The target is a DinB family protein from Reinekea.

Target sequence: MREIVIKNIKDRFGVLSELASSLTEVQFISKLDVPKYKTIEDHLWCIVGARESYFKALAAGKWQGFSCSLADGSDKLSYELALRQTQERFDRVLSNVLWNESTENILASLYEHETMHEGQIIRLIYGLGLEMPQSSKWA

Starting binder sequence: MKFSDKQKKLLIRLIFATIDLADYAAYYPGSMSKEDVFNFFYSKFKDLKEDFSKEELRDLFDETFEEYKR

Predicted structure:
Amino acid sequence: MREIVIKNIKDRFGVLSELASSLTEVQFISKLDVPKYKTIEDHLWCIVGARESYFKALAAGKWQGFSCSLADGSDKLSYELALRQTQERFDRVLSNVLWNESTENILASLYEHETMHEGQIIRLIYGLGLEMPQSSKWA
Amino acid sequence: MKFSDKQKKLLIRLIFATIDLADYAAYYPGSMSKEDVFNFFYSKFKDLKEDFSKEELRDLFDETFEEYKR
């Protein structure tokens, strides 16, 4: 069970890295013209912060609060690097985890959070009429 | 053997997240059949079939899908 969850998290990390690198600078800051909707950048900020925060929680065995290393005004390249660095760091984080019910729940929460934002970004891409990366297409 | 309580709880969360992803990723939610979403879940969680049959996973998926419906 845990190994399958980890594999699926890694798959989602790869999809998000490819998606982020496929966007132009203009697309990166785009959103639907709907009040309170987030830009793609806003969603990626949440993804990076959540990865970093869940990694700390896994290491500590309990939730440690949310924080994100990306400062206001960070450019698209900084987001791409943060996505790639968190993706690459995951195995090392996992090797230090004491597995119990709490850390397994944290792992599942990381998967849930990642998939939620991925889905919302995909909806934004369709709503903006943008080209979908092949790894993100259904069927 | 059926799912343990812990296995069932975890599987329900994974299925729920998969349904969420499918619902957001489909431009119109009505364009994705329940069967399409199950096949997506099953394809991503194939290794579970060593512990569980496809029919057992479908039964749990169907139960979770009804819980997810708003």

All structures and binding outcomes here come from computed models of the complex, not from measurements.

## Mutant 1: R13L/A17M/A22V/F45H

In the starting binder, our first reference, R13 hydrogen-bonds to target N105 and S109, rests against A108 and forms a salt bridge with E112. Binder A17 touches target Y111 and E112, A22 touches W138, and F45 lies against I4 and N8.

The predicted effect of R13L/A17M/A22V/F45H on binding is negative. The mutant has no reliable docking position to inspect. Leucine cannot make arginine's polar bonds, a plausible cause, but the other substitutions may contribute.

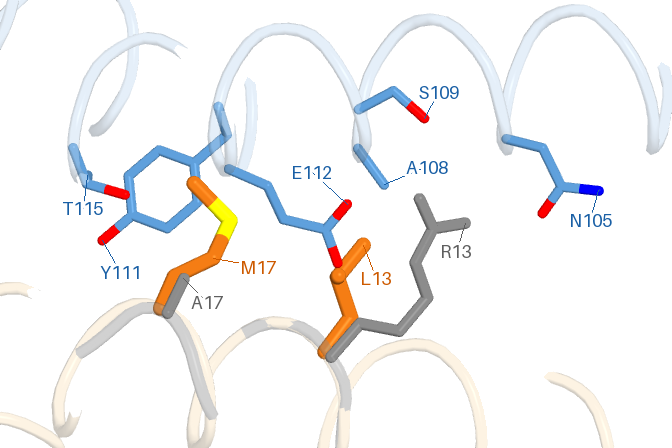
R13L and A17M overlaid on the reference pose near target N105, S109, Y111 and E112, with old side chains gray, new ones orange and target residues blue. The close-ups each come from a single predicted structure, whose polar contacts are dashed; a bond that most other predictions lack is treated as absent in the text.

## Mutant 2: A17S

A17S adds a hydroxyl to the small helix 1 residue facing target Y111 and E112.

With this substitution, the complex is predicted to form about as readily. Serine keeps the same contacts, probably because it is close to alanine in size, and gains no hydrogen bond to the target. Alanine stays.

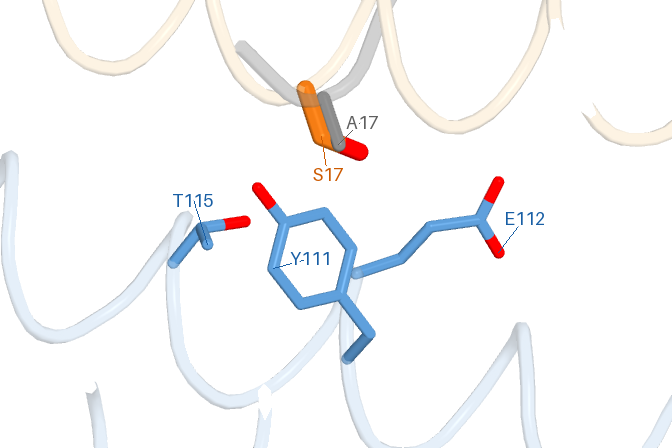
A17S beside target Y111, E112 and T115.

## Mutant 3: R13D/A17I/D23F/F45Y

This set changes R13, the partner of target N105, S109 and E112, along with A17 by Y111 and F45 by I4 and N8. It also replaces binder D23, whose contact with target R123 is a backbone hydrogen bond.

The mutant is expected to fall short of the reference in binding, and the model cannot place it with confidence. Aspartate at 13 would put a negative charge near target E112, and branched isoleucine may crowd position 17. Neither explanation is tested separately.

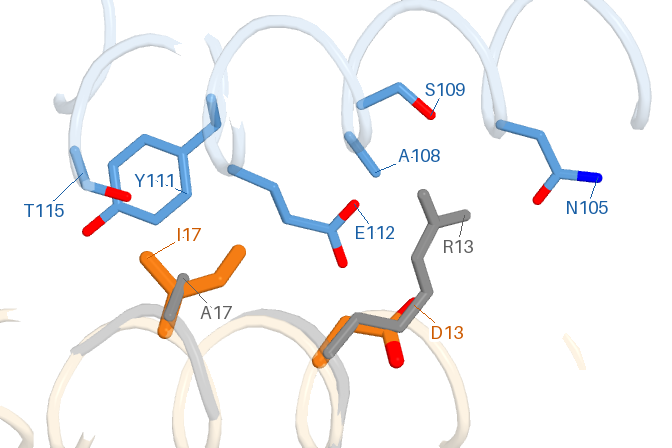
R13D and A17I superimposed on the reference pose near target N105, S109, Y111 and E112.

## Mutant 4: L14K

Binder L14, on helix 1, sits against target V5 and Y111.

Grafting L14K onto the reference loosens its predicted grip, leaving no dependable bound arrangement. Valine and a tyrosine ring make a largely nonpolar surface, so lysine probably pays the cost of shedding water from its charge with little in return.

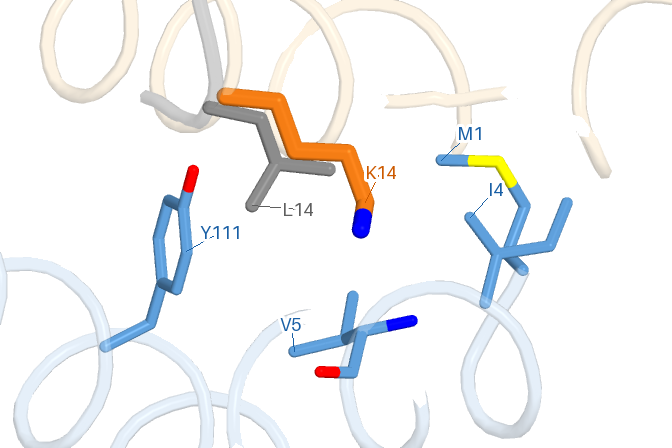
L14K overlaid on the reference pose among target M1, I4, V5 and Y111.

## Mutant 5: Y24D

Further along helix 1, binder Y24 lies across target G119, Q120 and R123, with a backbone hydrogen bond to R123.

Y24D has a positive effect on predicted binding. Aspartate gives up the Q120 contact but still touches G119 and R123, and now forms a salt bridge with that arginine. Pairing the charge seems to be worth more than covering the area with a ring. This mutant becomes the reference.

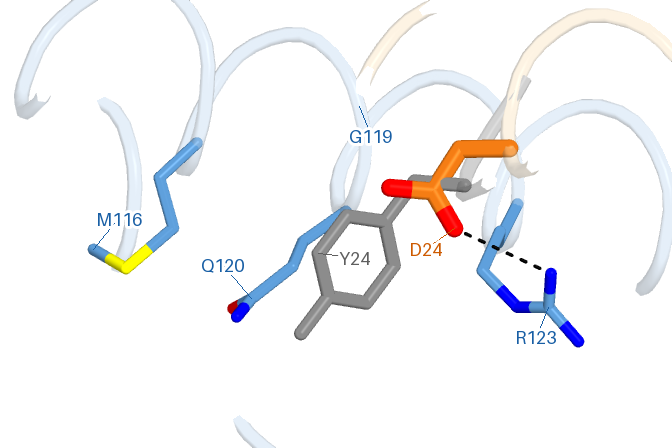
Y24D next to target M116, G119, Q120 and R123.

## Mutant 6: D51L

Binder D51 is on helix 3 and has no consistent contact with the target.

If the binder takes D51L, the modelled complex forms more readily. Leucine reaches target M1, likely extending the nonpolar cluster that binder L10 and L11 form around it. That apparently outweighs the loss of contacts from binder Q7 to M1 and from A25 to I122. The reference now carries Y24D/D51L.

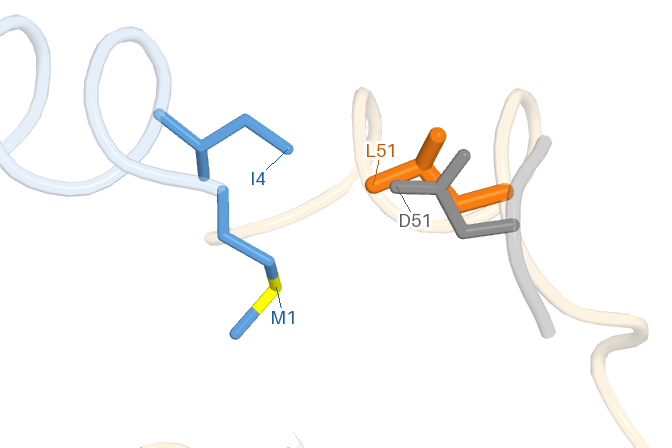
D51L near target M1 and I4.

## Mutant 7: L10N

Binder L10 nestles against target M1 and V5.

Given L10N, the mutant is expected to bind less well than the reference. Asparagine only grazes M1, E104 and N105, while binder L48 loses M1 and L21 loses W138. The amide is similar to leucine in size but polar, which probably makes it a poor partner for methionine and valine.

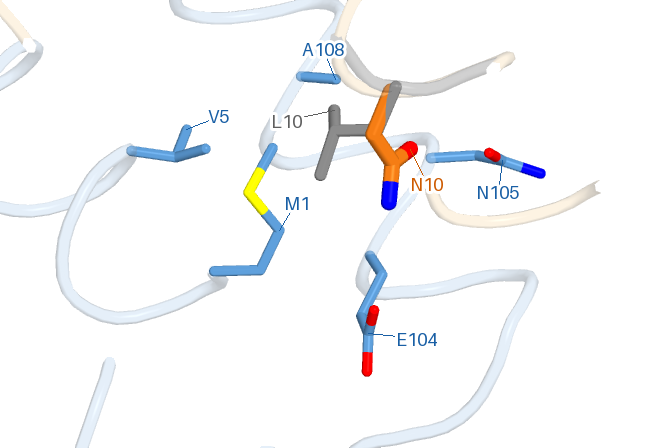
L10N with target M1, V5, E104, N105 and A108.

## Mutant 8: L10I/D24Y/P29D/E50S

In the reference, L10 contacts target M1 and V5, and D24 pairs with R123. Binder P29, in a loop, and E50, on helix 3, have no lasting target contacts.

Adding L10I/D24Y/P29D/E50S weakens the predicted hold on the target. Isoleucine keeps M1 but misses V5, and tyrosine regains Q120 at the price of the salt bridge. Binder Q7 picks up M1 as L48 loses it, while D29 and S50 stay out of contact. The missing salt bridge is a good suspect given mutant 5, though isoleucine's different branching may also matter.

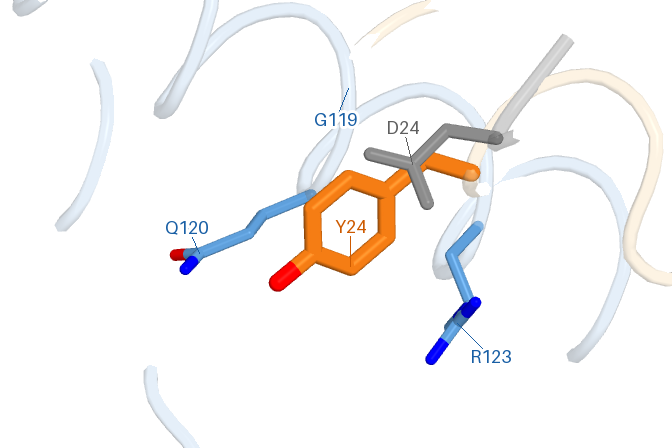
D24Y facing target G119, Q120 and R123.

## Mutant 9: R13Q/L21K/P29A/F45M

Here R13 is bonded to target N105, S109 and E112, while L21 leans on T115, E118 and W138. Binder F45 touches target I4, N8 and Y111, and P29 has no regular partner.

The computed effect on binding is strongly negative, and no credible pose emerges. Glutamine can hydrogen-bond but cannot form the salt bridge. Lysine at 21 adds charge to a packing position, and methionine at 45 removes a ring. Any combination of these could be responsible.

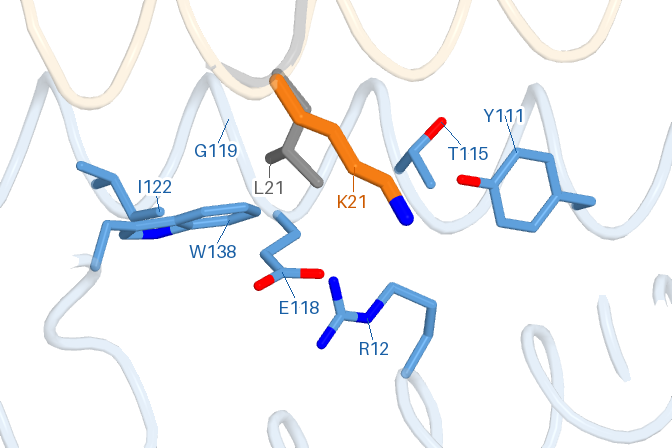
L21K superimposed on the reference pose near target R12, T115, E118 and W138.

## Mutant 10: A25K/P29D/L48P/F65L

Binder A25 touches target W138, and L48, on helix 3, covers M1 and I4. Neither P29 nor the helix 4 residue F65 makes steady contact.

With all these substitutions, the complex is predicted to form less readily. K25 does make a salt bridge with target E118, touches I122 and finds backbone-mediated hydrogen bonds with Y126, S136 and K137, but it also approaches the positive R12. Binder K6 and L21 gain contacts with E101 and R12, respectively.

Meanwhile P48 merely brushes I4, and binder L10, L21 and L51 lose V5, W138 and M1, respectively. Proline may distort helix 3 and disturb the nonpolar cluster. Whatever the cause, new polar bonds do not guarantee a better interface overall.

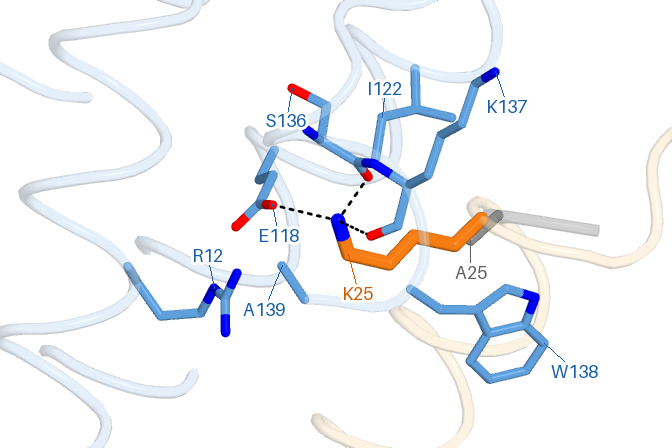
A25K among target R12, E118, I122, S136, K137 and W138.

## Mutant 11: P29T/M32P/K44L/D59E

Binder K44, on helix 2, has a backbone hydrogen bond with target N8 and sits close to the similarly charged R12. Loop residues P29 and M32 and helix 4 residue D59 have no stable target contacts in the reference.

This mutant is expected to surpass the reference in binding by a wide margin. L44 preserves the N8 bond without the repulsion from R12. T29 meets target Y126, binder Y28 gains target L32, and A25 recovers I122, although L21 loses W138. P32 and E59 do not engage the target.

Relief of the charge clash and a better seated loop are both reasonable explanations, but they cannot be separated here. The whole set goes into the reference.

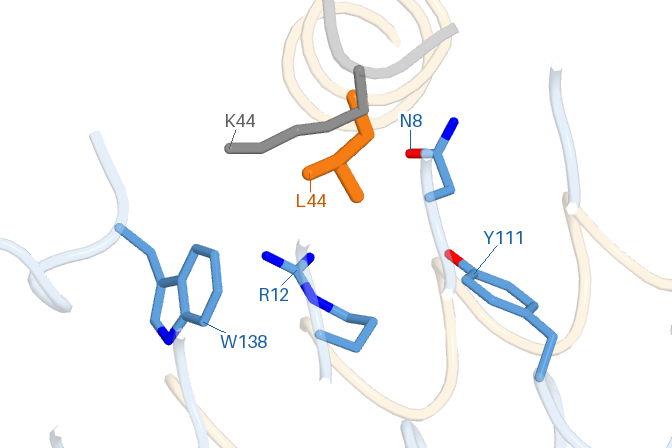
K44L near target N8, R12, Y111 and W138.

## Mutant 12: S43N

Binder S43, on helix 2, has no regular contact with the target.

Grafting S43N onto the reference leaves its predicted grip essentially unchanged. Asparagine also stays clear of the target, which probably explains the tolerance. Neighboring L44 loses its backbone bond to target N8, suggesting that this bond is not critical. Serine is kept.

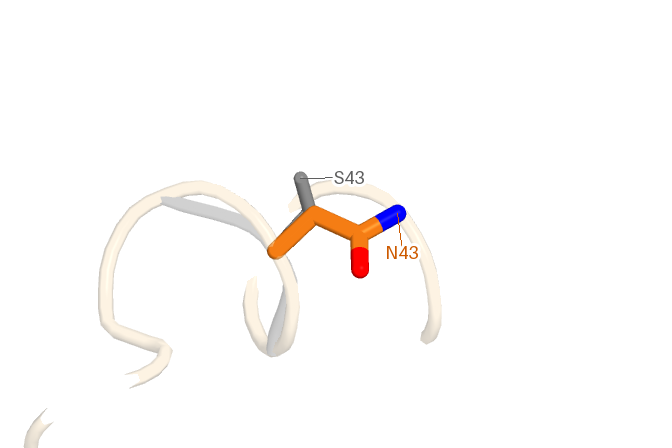
S43N, with no target residue near enough to show.

## Mutant 13: Y42E

Y42E exchanges a ring for a negative charge at another helix 2 position without a steady target partner.

Its predicted effect on binding is neutral. Glutamate finds no partner either, and binder F45 gains a contact with target I4 to no clear benefit. Position 42 seems to matter little to the interface, and the reference is unchanged.

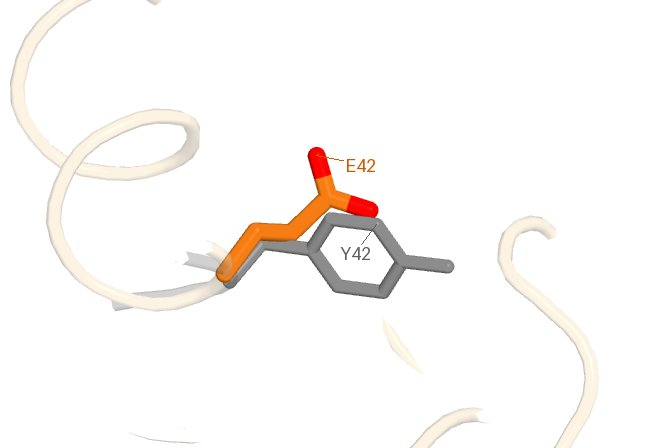
Y42E, with no target residue within drawing range.

## Mutant 14: D24Y

Binder D24 touches target G119 and forms the salt bridge with R123. This time D24Y is made alone, on the reference from mutant 11.

The complex is predicted to form far less readily. Tyrosine spreads over G119, Q120 and R123, and binder A17 picks up E112, but the salt bridge is gone. Together with mutant 5, this points to charge pairing as the advantage of aspartate in both backgrounds.

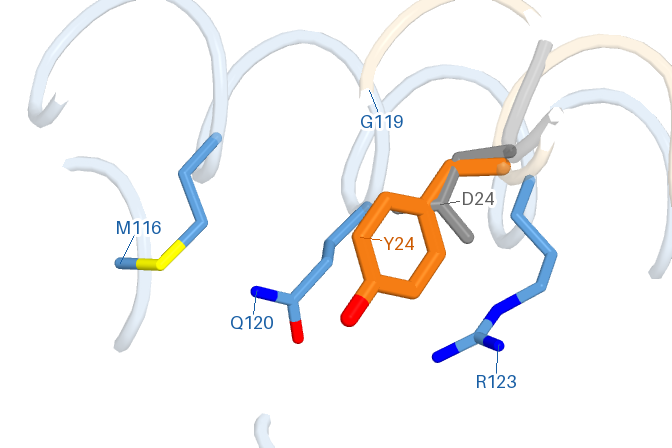
D24Y alongside target M116, G119, Q120 and R123.

## Mutant 15: D5E/T29P/F40Y/Y42E

Binder T29 rests on target Y126, and F40 on W138. Binder D5 and Y42 make no consistent contact.

Given these substitutions, the mutant is expected to roughly equal the reference in binding. Y40 keeps a ring against W138, which binder A26 now touches too, while E5 and E42 stay off the target. P29 only skims Y126, and binder Y28 loses target L32. This hints that T29 was not the main source of mutant 11's gain, although effects could be cancelling. Nothing is carried forward.

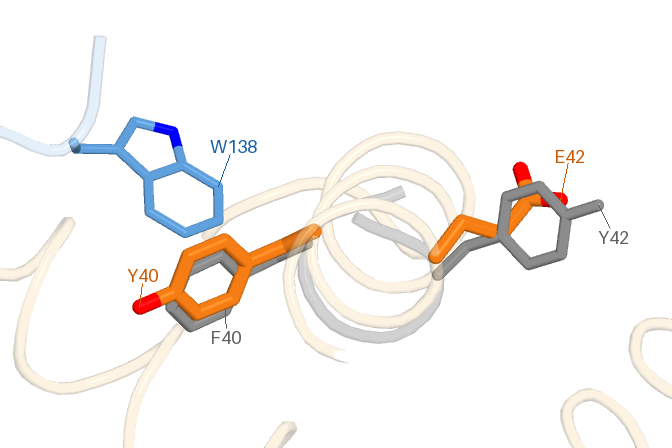
F40Y and Y42E, shown with target W138.

## Mutant 16: R13H

Binder R13 still hydrogen-bonds to target N105 and S109 and forms its salt bridge with E112.

Introducing R13H greatly loosens the predicted grip, and the binder no longer docks convincingly. Histidine is shorter and mostly uncharged at neutral pH, so it probably cannot reproduce that network. This single substitution shows how much the model depends on R13, consistent with mutants 1, 3 and 9.

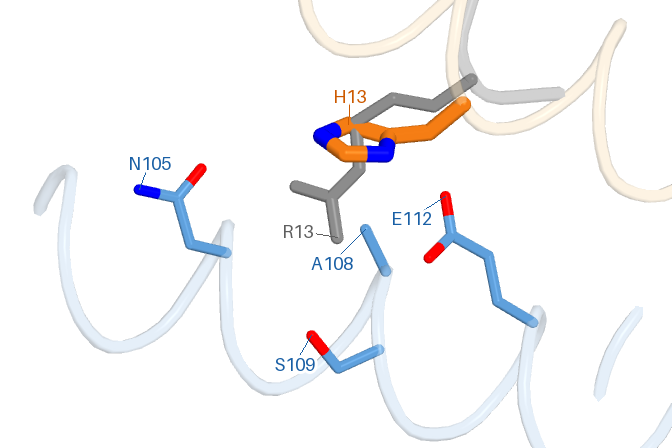
R13H overlaid on the reference pose by target N105, A108, S109 and E112.

## The resulting design

The best design is mutant 11, which carries Y24D/P29T/M32P/K44L/D51L/D59E relative to the start. It is predicted to bind far better than the starting binder, with a confidently modelled interface.

Final binder sequence: MKFSDKQKKLLIRLIFATIDLADDAAYYTGSPSKEDVFNFFYSLFKDLKELFSKEELRELFDETFEEYKR

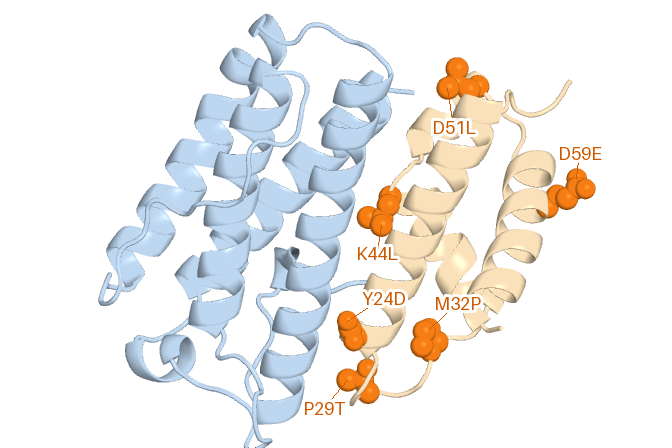
The final complex, with the target pale blue, the binder pale orange and side chains that differ from the start as orange spheres.

## What this target wants from a binder

The predictions favor opposite charges matched along helix 1: arginine at binder 13 for target E112, N105 and S109, and aspartate at 24 for target R123. They also favor nonpolar side chains around target M1, I4, V5 and Y111. Leucines at binder 10, 14 and 51 have direct support from single substitutions, with L11, F45 and L48 completing the modelled patch.

Alanine or serine suits position 17, and either phenylalanine or tyrosine appears acceptable at 40, against target W138. Binder Y28 and T29 cover the area around target Y126, though threonine looks replaceable. Positions 42 and 43 tolerate the changes tried.

The predictions argue against replacing R13, restoring tyrosine at 24, or putting polar or charged groups at 10 and 14. On weaker evidence from combined substitutions, they also favor avoiding proline at 48 and positive charge near target R12.